The target is bacterial gluconokinase.

Target sequence: MGVTGTGKTTVGRLLGERLGVPFADADDFHPDTNIAKMSRGTPLEDADRWPWLDAIGRWAAARGAAAGAAGVVGGVVGCSALKRSYRDRLRAAAGNGLFFLHLVGDQTLLTRRLTGRRDHFMPPSLLASQLAVLEPLESDEAGMELDVSDDSRSLAARAAAAVRLL

Starting binder sequence: HLSEMQQWMKMMLEMFLKLFGEYVNEEVYEKIYALMDKYKDYELTEETRVAFFKEFMALLKEEGFGAFRDYFIYGQ

The two are predicted to dock like this:
Amino acid sequence: MGVTGTGKTTVGRLLGERLGVPFADADDFHPDTNIAKMSRGTPLEDADRWPWLDAIGRWAAARGAAAGAAGVVGGVVGCSALKRSYRDRLRAAAGNGLFFLHLVGDQTLLTRRLTGRRDHFMPPSLLASQLAVLEPLESDEAGMELDVSDDSRSLAARAAAAVRLL
Amino acid sequence: HLSEMQQWMKMMLEMFLKLFGEYVNEEVYEKIYALMDKYKDYELTEETRVAFFKEFMALLKEEGFGAFRDYFIYGQ
């Protein structure tokens, strides 16, 4: 999880490769009604997000079941999951098998990284908006924080090591 | 005299350019207009609107503008 520009997709794909499991992008799970609403130019509301988060959780539960063993990761999902309520919904749908990897960076670091990229464009106002709504992982949530000052390969290696010890 | 489909596609383009216009080069504009030309004669229905929206978001993600879709999902 994390705001846009933290490298969720890159780190998530590398993590999936290291663990030998599928990676899925959360954006691929939107129900047709969400796609239709966005296609009309209307942003989503929380009521629209619940079915979407449930679909993600069901995929994660199915991957965990296919893995079969306790402590074996079945899949990796790239999802912002910025609010505790979204993470709670994901956990409810997936069962207690979710472990959240929060890619953490402050606005200064993320702005500097985004400004230097030619293949990813992010207006500063949109980044600030995501950081403003971000609710960090709480102490009762299964997960860890990863500082994005390291490169994506190092982050994926640390994530894989942490997940294998679960 | 723009059709409903053309007016809707223009609205989507204007929303995108409001946020990202300073980063858009001529090549990206040409790809966007080619996509709009593909759909210009379609009747505006939920099916054609969704079809264009999906292709537009895929094009934008390929060109580095995937954050536009995140605006709809997360940014209010």

All structures and binding effects described here are computed predictions, and none has been measured in a laboratory.

What do the binder mutations Y71A and Q76K do to the starting design?

Prediction: Together they are expected to reduce affinity. Binder Tyr71 originally grazes target Leu126, while binder Gln76 has no stable partner. The candidate cannot be placed reliably on the target, and those sparse contacts do not explain why. The starting design remains the baseline, the best design so far.

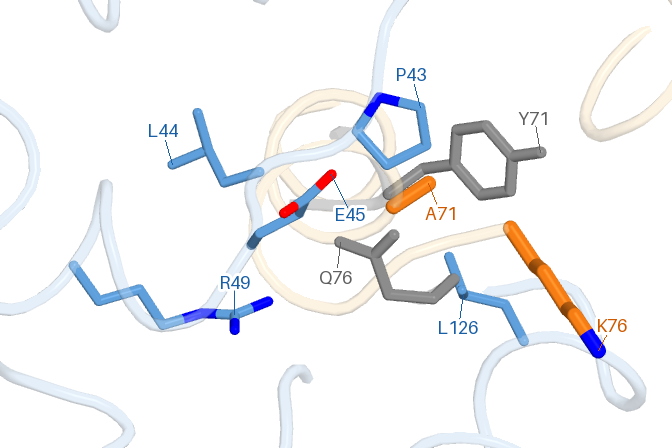
Y71A and Q76K, with old side chains in gray, new ones in orange, and target residues including Pro43, Arg49 and Leu126 in blue. The close-ups each come from a single predicted structure, whose polar contacts are dashed; the text counts only contacts that most of the models share.

How does the binder fare with G64V and A67I?

Prediction: It is predicted to bind more weakly. Binder Gly64 makes a backbone-to-backbone hydrogen bond with target Phe121, and binder Ala67 lightly touches the same patch. Branched side chains may crowd this close approach, though the candidate's position is too uncertain to tell. Neither mutation is kept.

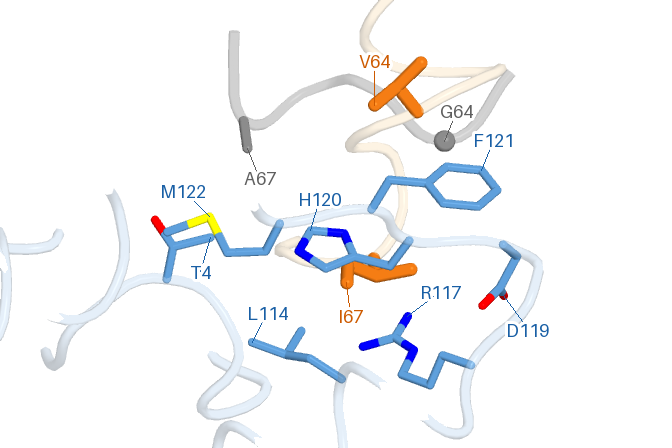
G64V and A67I laid onto the baseline's pose, near target Thr4, Phe121 and Met122.

Does E46Q make a difference?

Prediction: Affinity is expected to stay about the same. As glutamate or glutamine, binder residue 46 only brushes target Ala36 and Arg40, so its charge seems to matter little here. Elsewhere, binder Arg69 loses its hydrogen bond to the backbone of target Asp27. The baseline stands.

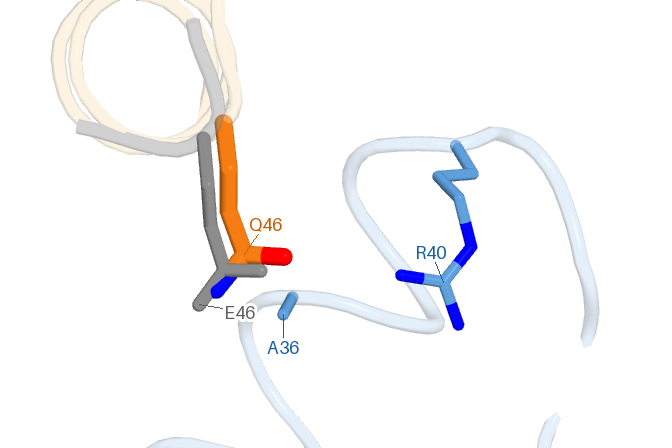
E46Q beside target Ala36 and Arg40.

What happens when M12R is paired with F72L?

Prediction: The pair is expected to hurt, and is dropped. Binder Met12 skims target Ser39 and Gly41. Binder Phe72 rests against target Met38 and Gly41 and shares a backbone hydrogen bond with Leu44. No dependable binding arrangement emerges for the candidate; the lost ring, the added charge or both could be responsible.

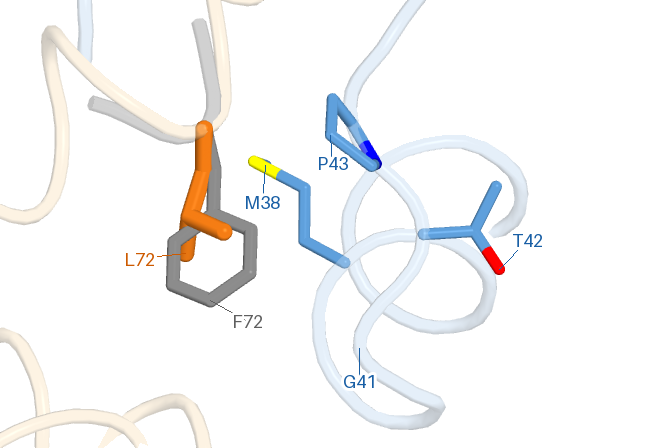
F72L with target Met38, Gly41, Thr42 and Pro43.

What about R69Y with I73V, both in the binder's fourth helix?

Prediction: This candidate is predicted to bind far more tightly. Where binder Arg69 hydrogen-bonds to the backbone of target Asp27, tyrosine lies against Asp27, His30 and Met38. Binder Val73 keeps isoleucine's contacts with target His30 and Trp52 and its backbone hydrogen bond to target Arg49, and adds Met38.

The ring and the smaller branched residue may fit this largely aromatic and nonpolar patch better, though their contributions cannot be separated. Elsewhere, binder Phe20 gains contact with target Leu126, and binder Tyr71 with target Pro43. Both mutations enter the baseline.

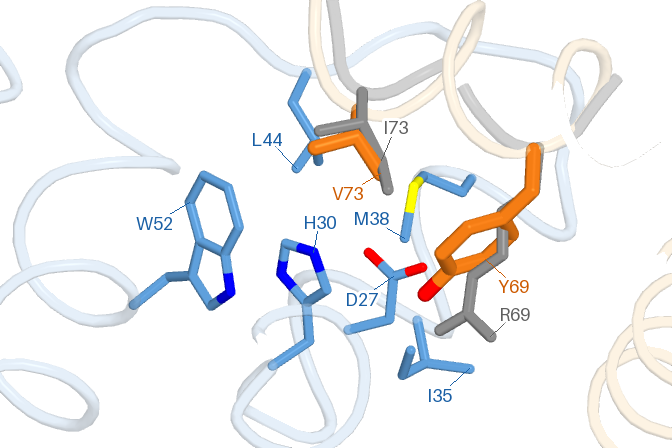
R69Y and I73V among target Asp27, His30, Met38 and Trp52.

How does F20N, in the first helix, compare with this baseline?

Prediction: It is expected to reduce affinity sharply. Binder Phe20 nestles against target Phe121, Pro123 and Leu126, whereas asparagine hardly reaches the first two. A small polar side chain probably leaves this hydrophobic surface poorly covered. Phenylalanine stays.

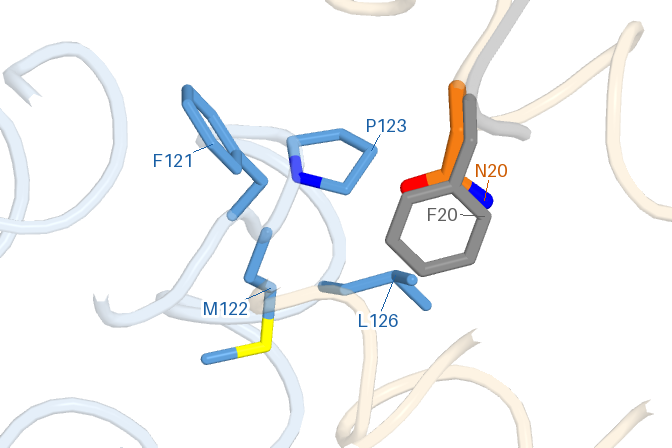
F20N facing target Phe121, Pro123 and Leu126.

What follows from G75D, near the binder's C-terminus?

Prediction: The candidate is predicted to bind much more weakly and is set aside. Binder Gly75 lightly touches target Pro43 and Arg49; aspartate instead grazes target Ser129. Binder Val73 loses target Met38, and binder Phe20 loses target Leu126, although other contacts form. Replacing flexible glycine with a charged residue may redirect the tail and disturb the wider fit.

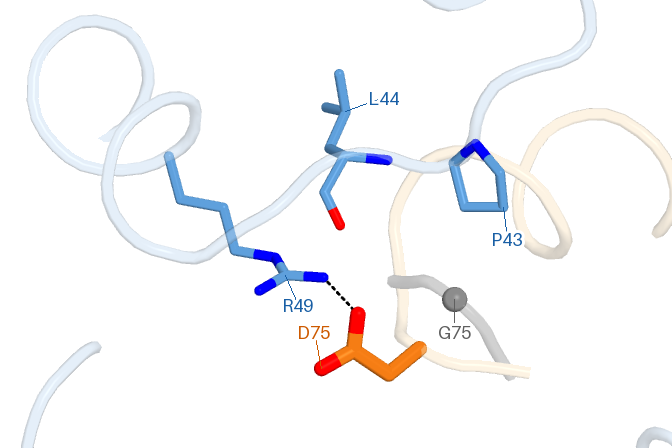
G75D near target Pro43, Leu44 and Arg49.

What is the effect of the binder mutations R49K and V73F?

Prediction: They are expected to hurt considerably. Binder Arg49 hydrogen-bonds to target Ser39 and leans on Arg40, while binder Val73 sits among target His30, Met38 and Trp52. Phenylalanine may be too bulky there, or lysine a poor substitute for arginine, but the candidate gives no trustworthy complex to inspect. The baseline is unchanged.

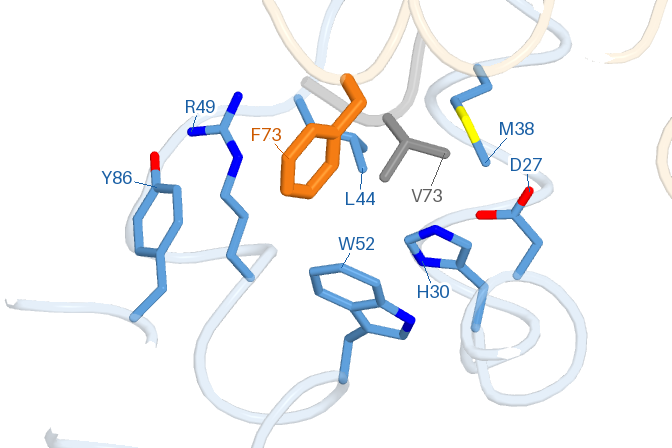
V73F with target His30, Met38, Arg49 and Trp52.

And if F20W comes with V50T?

Prediction: The combination is expected to reduce affinity. Binder Trp20 retains the contacts with target Phe121, Pro123 and Leu126 and adds a hydrogen bond to the Phe121 backbone. Binder residue 50 shifts from target Ala36 to Ile35. Farther away, binder Tyr74 loses its hydrogen bond to target Ser80, and binder Gln76 its contact with target Gln130. These losses may outweigh the new bond, and neither mutation is retained.

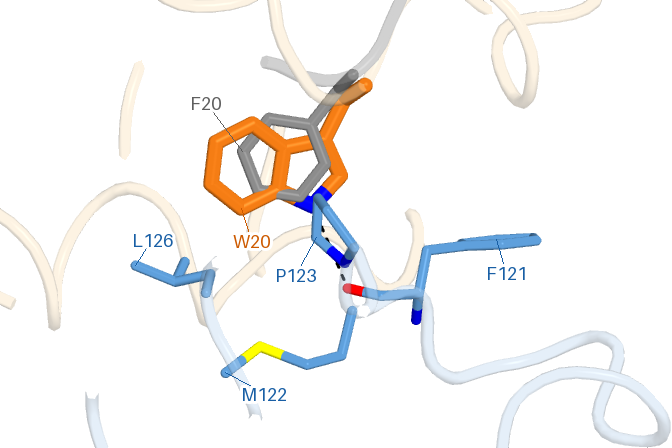
F20W beside target Phe121, Pro123 and Leu126.

How does Y74L affect binding?

Prediction: It is expected to enhance affinity. Binder Tyr74 contacts target Trp52 and Ser80 and hydrogen-bonds to the Ser80 backbone. Leucine gives up that bond and Trp52, settling against target Ser80, Leu82 and Gln130 while keeping a backbone hydrogen bond to target Arg49. Its compact nonpolar shape may suit this spot better. Binder Met15 also regains contact with target Gly41, and binder Gln76 comes to rest on target Ser129. Y74L joins the baseline.

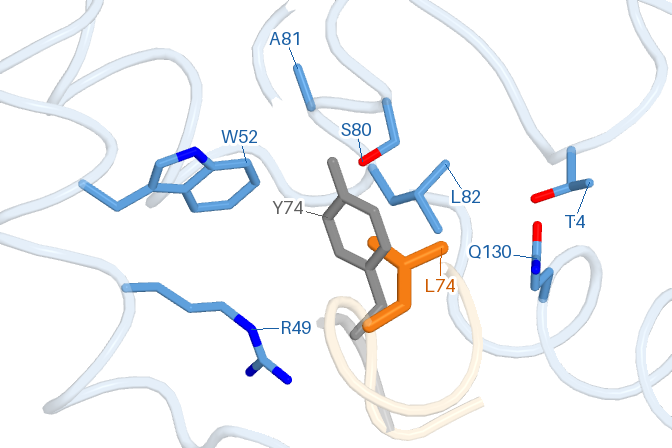
Y74L among target Trp52, Ser80, Leu82 and Gln130.

What do F53K and Q76T do together?

Prediction: This candidate is predicted to bind far more weakly. Binder Phe53 covers target Met38 and Ser39, and binder Gln76 hydrogen-bonds to target Ser129 while touching Gln130 and Val133. A charge in place of the ring, or a shorter terminal side chain, could undo these contacts, though the candidate's placement is unresolved. Both are discarded.

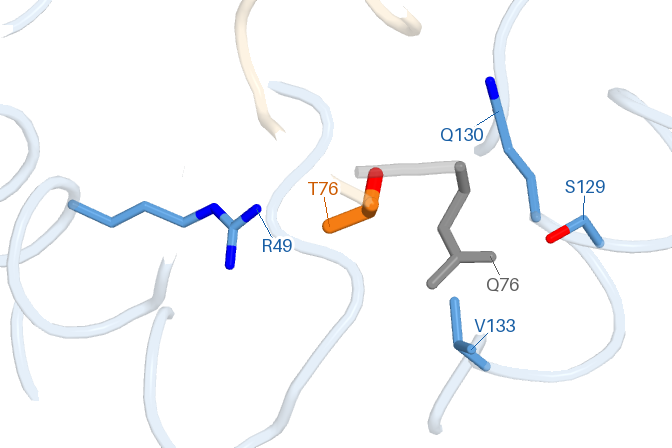
Q76T laid onto the baseline's pose, near target Ser129, Gln130 and Val133.

What if the mutation is V73P?

Prediction: It is expected to hurt badly, and no convincing complex results. Binder Val73 contacts target His30, Met38 and Trp52, and its backbone bonds to target Arg49. Proline lacks the amide hydrogen that helices rely on and may distort this closely engaged stretch. Valine remains.

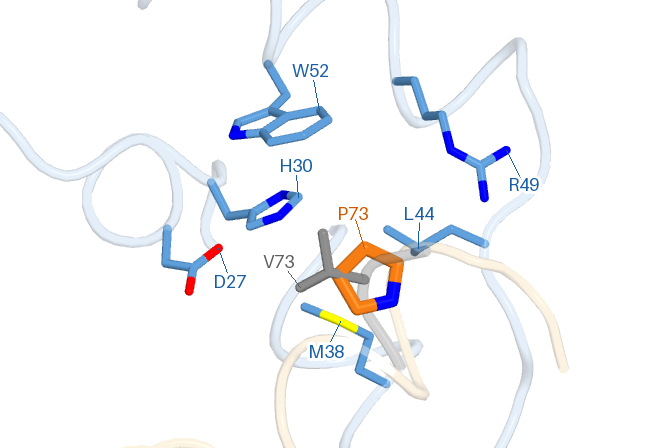
V73P with target His30, Met38, Arg49 and Trp52.

How does the binder respond to Q6E?

Prediction: Its predicted affinity is essentially unchanged. Neither glutamine nor glutamate at binder position 6 makes lasting contact with the target, which probably explains the indifference. The baseline keeps glutamine.

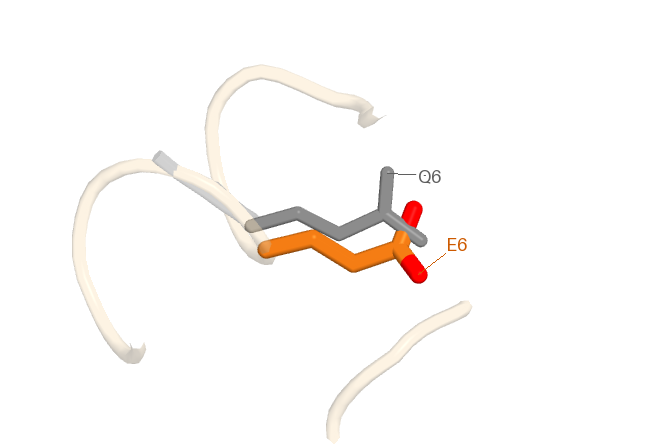
Q6E, with no target residue close enough to draw.

What comes of combining F53V and F65W?

Prediction: They are expected to reduce affinity greatly and are not carried forward. Binder Phe53 lies on target Met38 and Ser39, and binder Phe65 on target Phe121. Valine may be too short or tryptophan too large, but the candidate has no reliable bound structure, and neither mutation can be singled out.

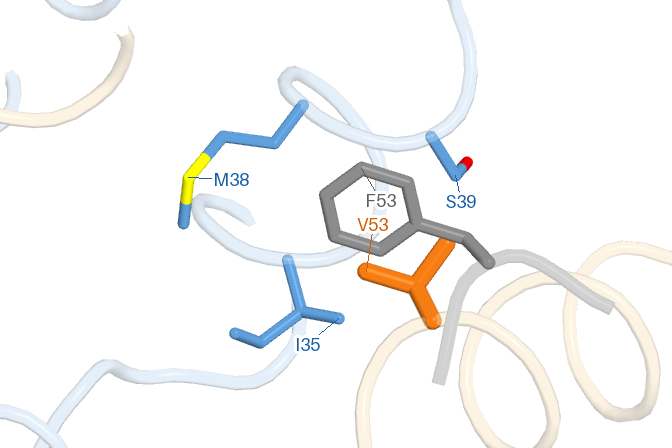
F53V near target Ile35, Met38 and Ser39.

How do L74M and Q76E fare?

Prediction: With both, the binder is predicted to bind much more weakly. Binder Met74 keeps leucine's contacts with target Ser80 and Leu82 but loses Gln130. Binder Glu76 touches target Leu126 and Ser129, without glutamine's hydrogen bond or its contacts with Gln130 and Val133. A looser hold on this target helix is a plausible cause. The baseline holds.

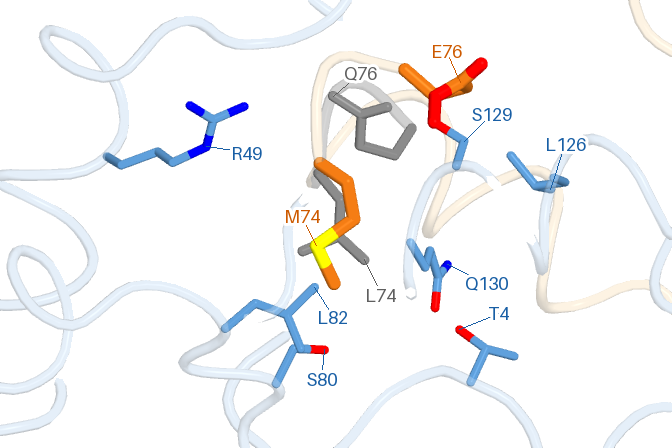
L74M and Q76E with target Ser80, Leu82, Ser129 and Gln130.

What does F53L do on its own?

Prediction: It is expected to hurt substantially. Binder Leu53 still meets target Met38 and Ser39 and adds Ile35, so the local contacts do not explain the result. Elsewhere, amid some gains, binder Phe20, Arg49 and Tyr71 lose their packing against target Leu126, Arg40 and Pro43, respectively. The flat ring may help set how the whole binder sits, and it is kept.

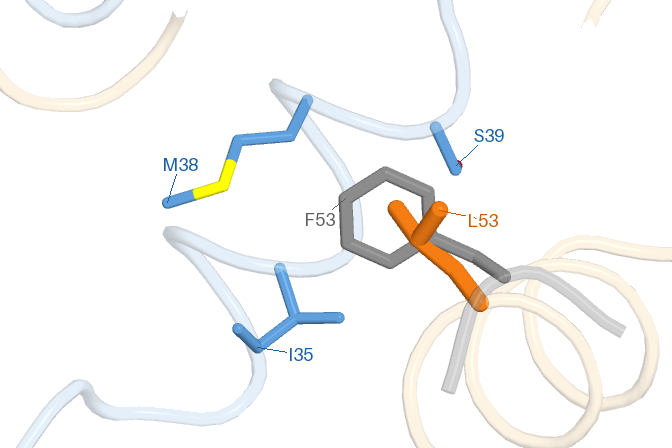
F53L against target Ile35, Met38 and Ser39.

Which design comes out best overall?

Prediction: The binder carrying R69Y, I73V and Y74L, which is predicted to bind far more tightly than the starting design, with a confidently modelled interface.

Final binder sequence: HLSEMQQWMKMMLEMFLKLFGEYVNEEVYEKIYALMDKYKDYELTEETRVAFFKEFMALLKEEGFGAFYDYFVLGQ

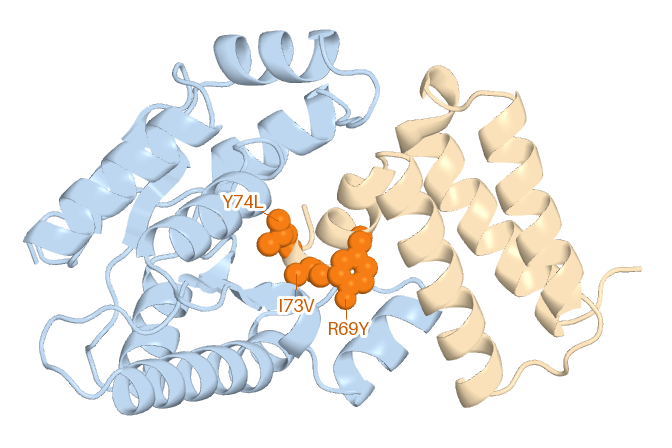
The final complex, with the target in pale blue, the binder in pale orange, and the R69Y, I73V and Y74L side chains as orange spheres.

What does this target want from a binder?

The predictions favor a closely fitted fourth helix. Binder Tyr69 and Val73, favored as a pair, put a ring and a small branched side chain against target Asp27, His30, Met38 and Trp52. Binder Phe72 adds another ring at target Met38, and binder Leu74 offers a compact nonpolar group to target Ser80, Leu82 and Gln130. Backbone hydrogen bonds tie this stretch to target Leu44 and Arg49.

They also favor phenylalanine at binder position 20, facing target Phe121, Pro123 and Leu126, and at position 53, facing target Met38 and Ser39. Glycine is preferred to aspartate at binder position 75. Binder Gly64, Phe65, Arg49 and Gln76 seem worth keeping, although they, like Phe72, are changed only in paired mutations.

On the binder, the predictions argue against proline at 73, a small polar residue at 20, losing the ring at 53 and, less certainly, a bulky ring at 73. An extra hydrogen bond is no guarantee of tighter predicted binding; side-chain shape appears to matter more.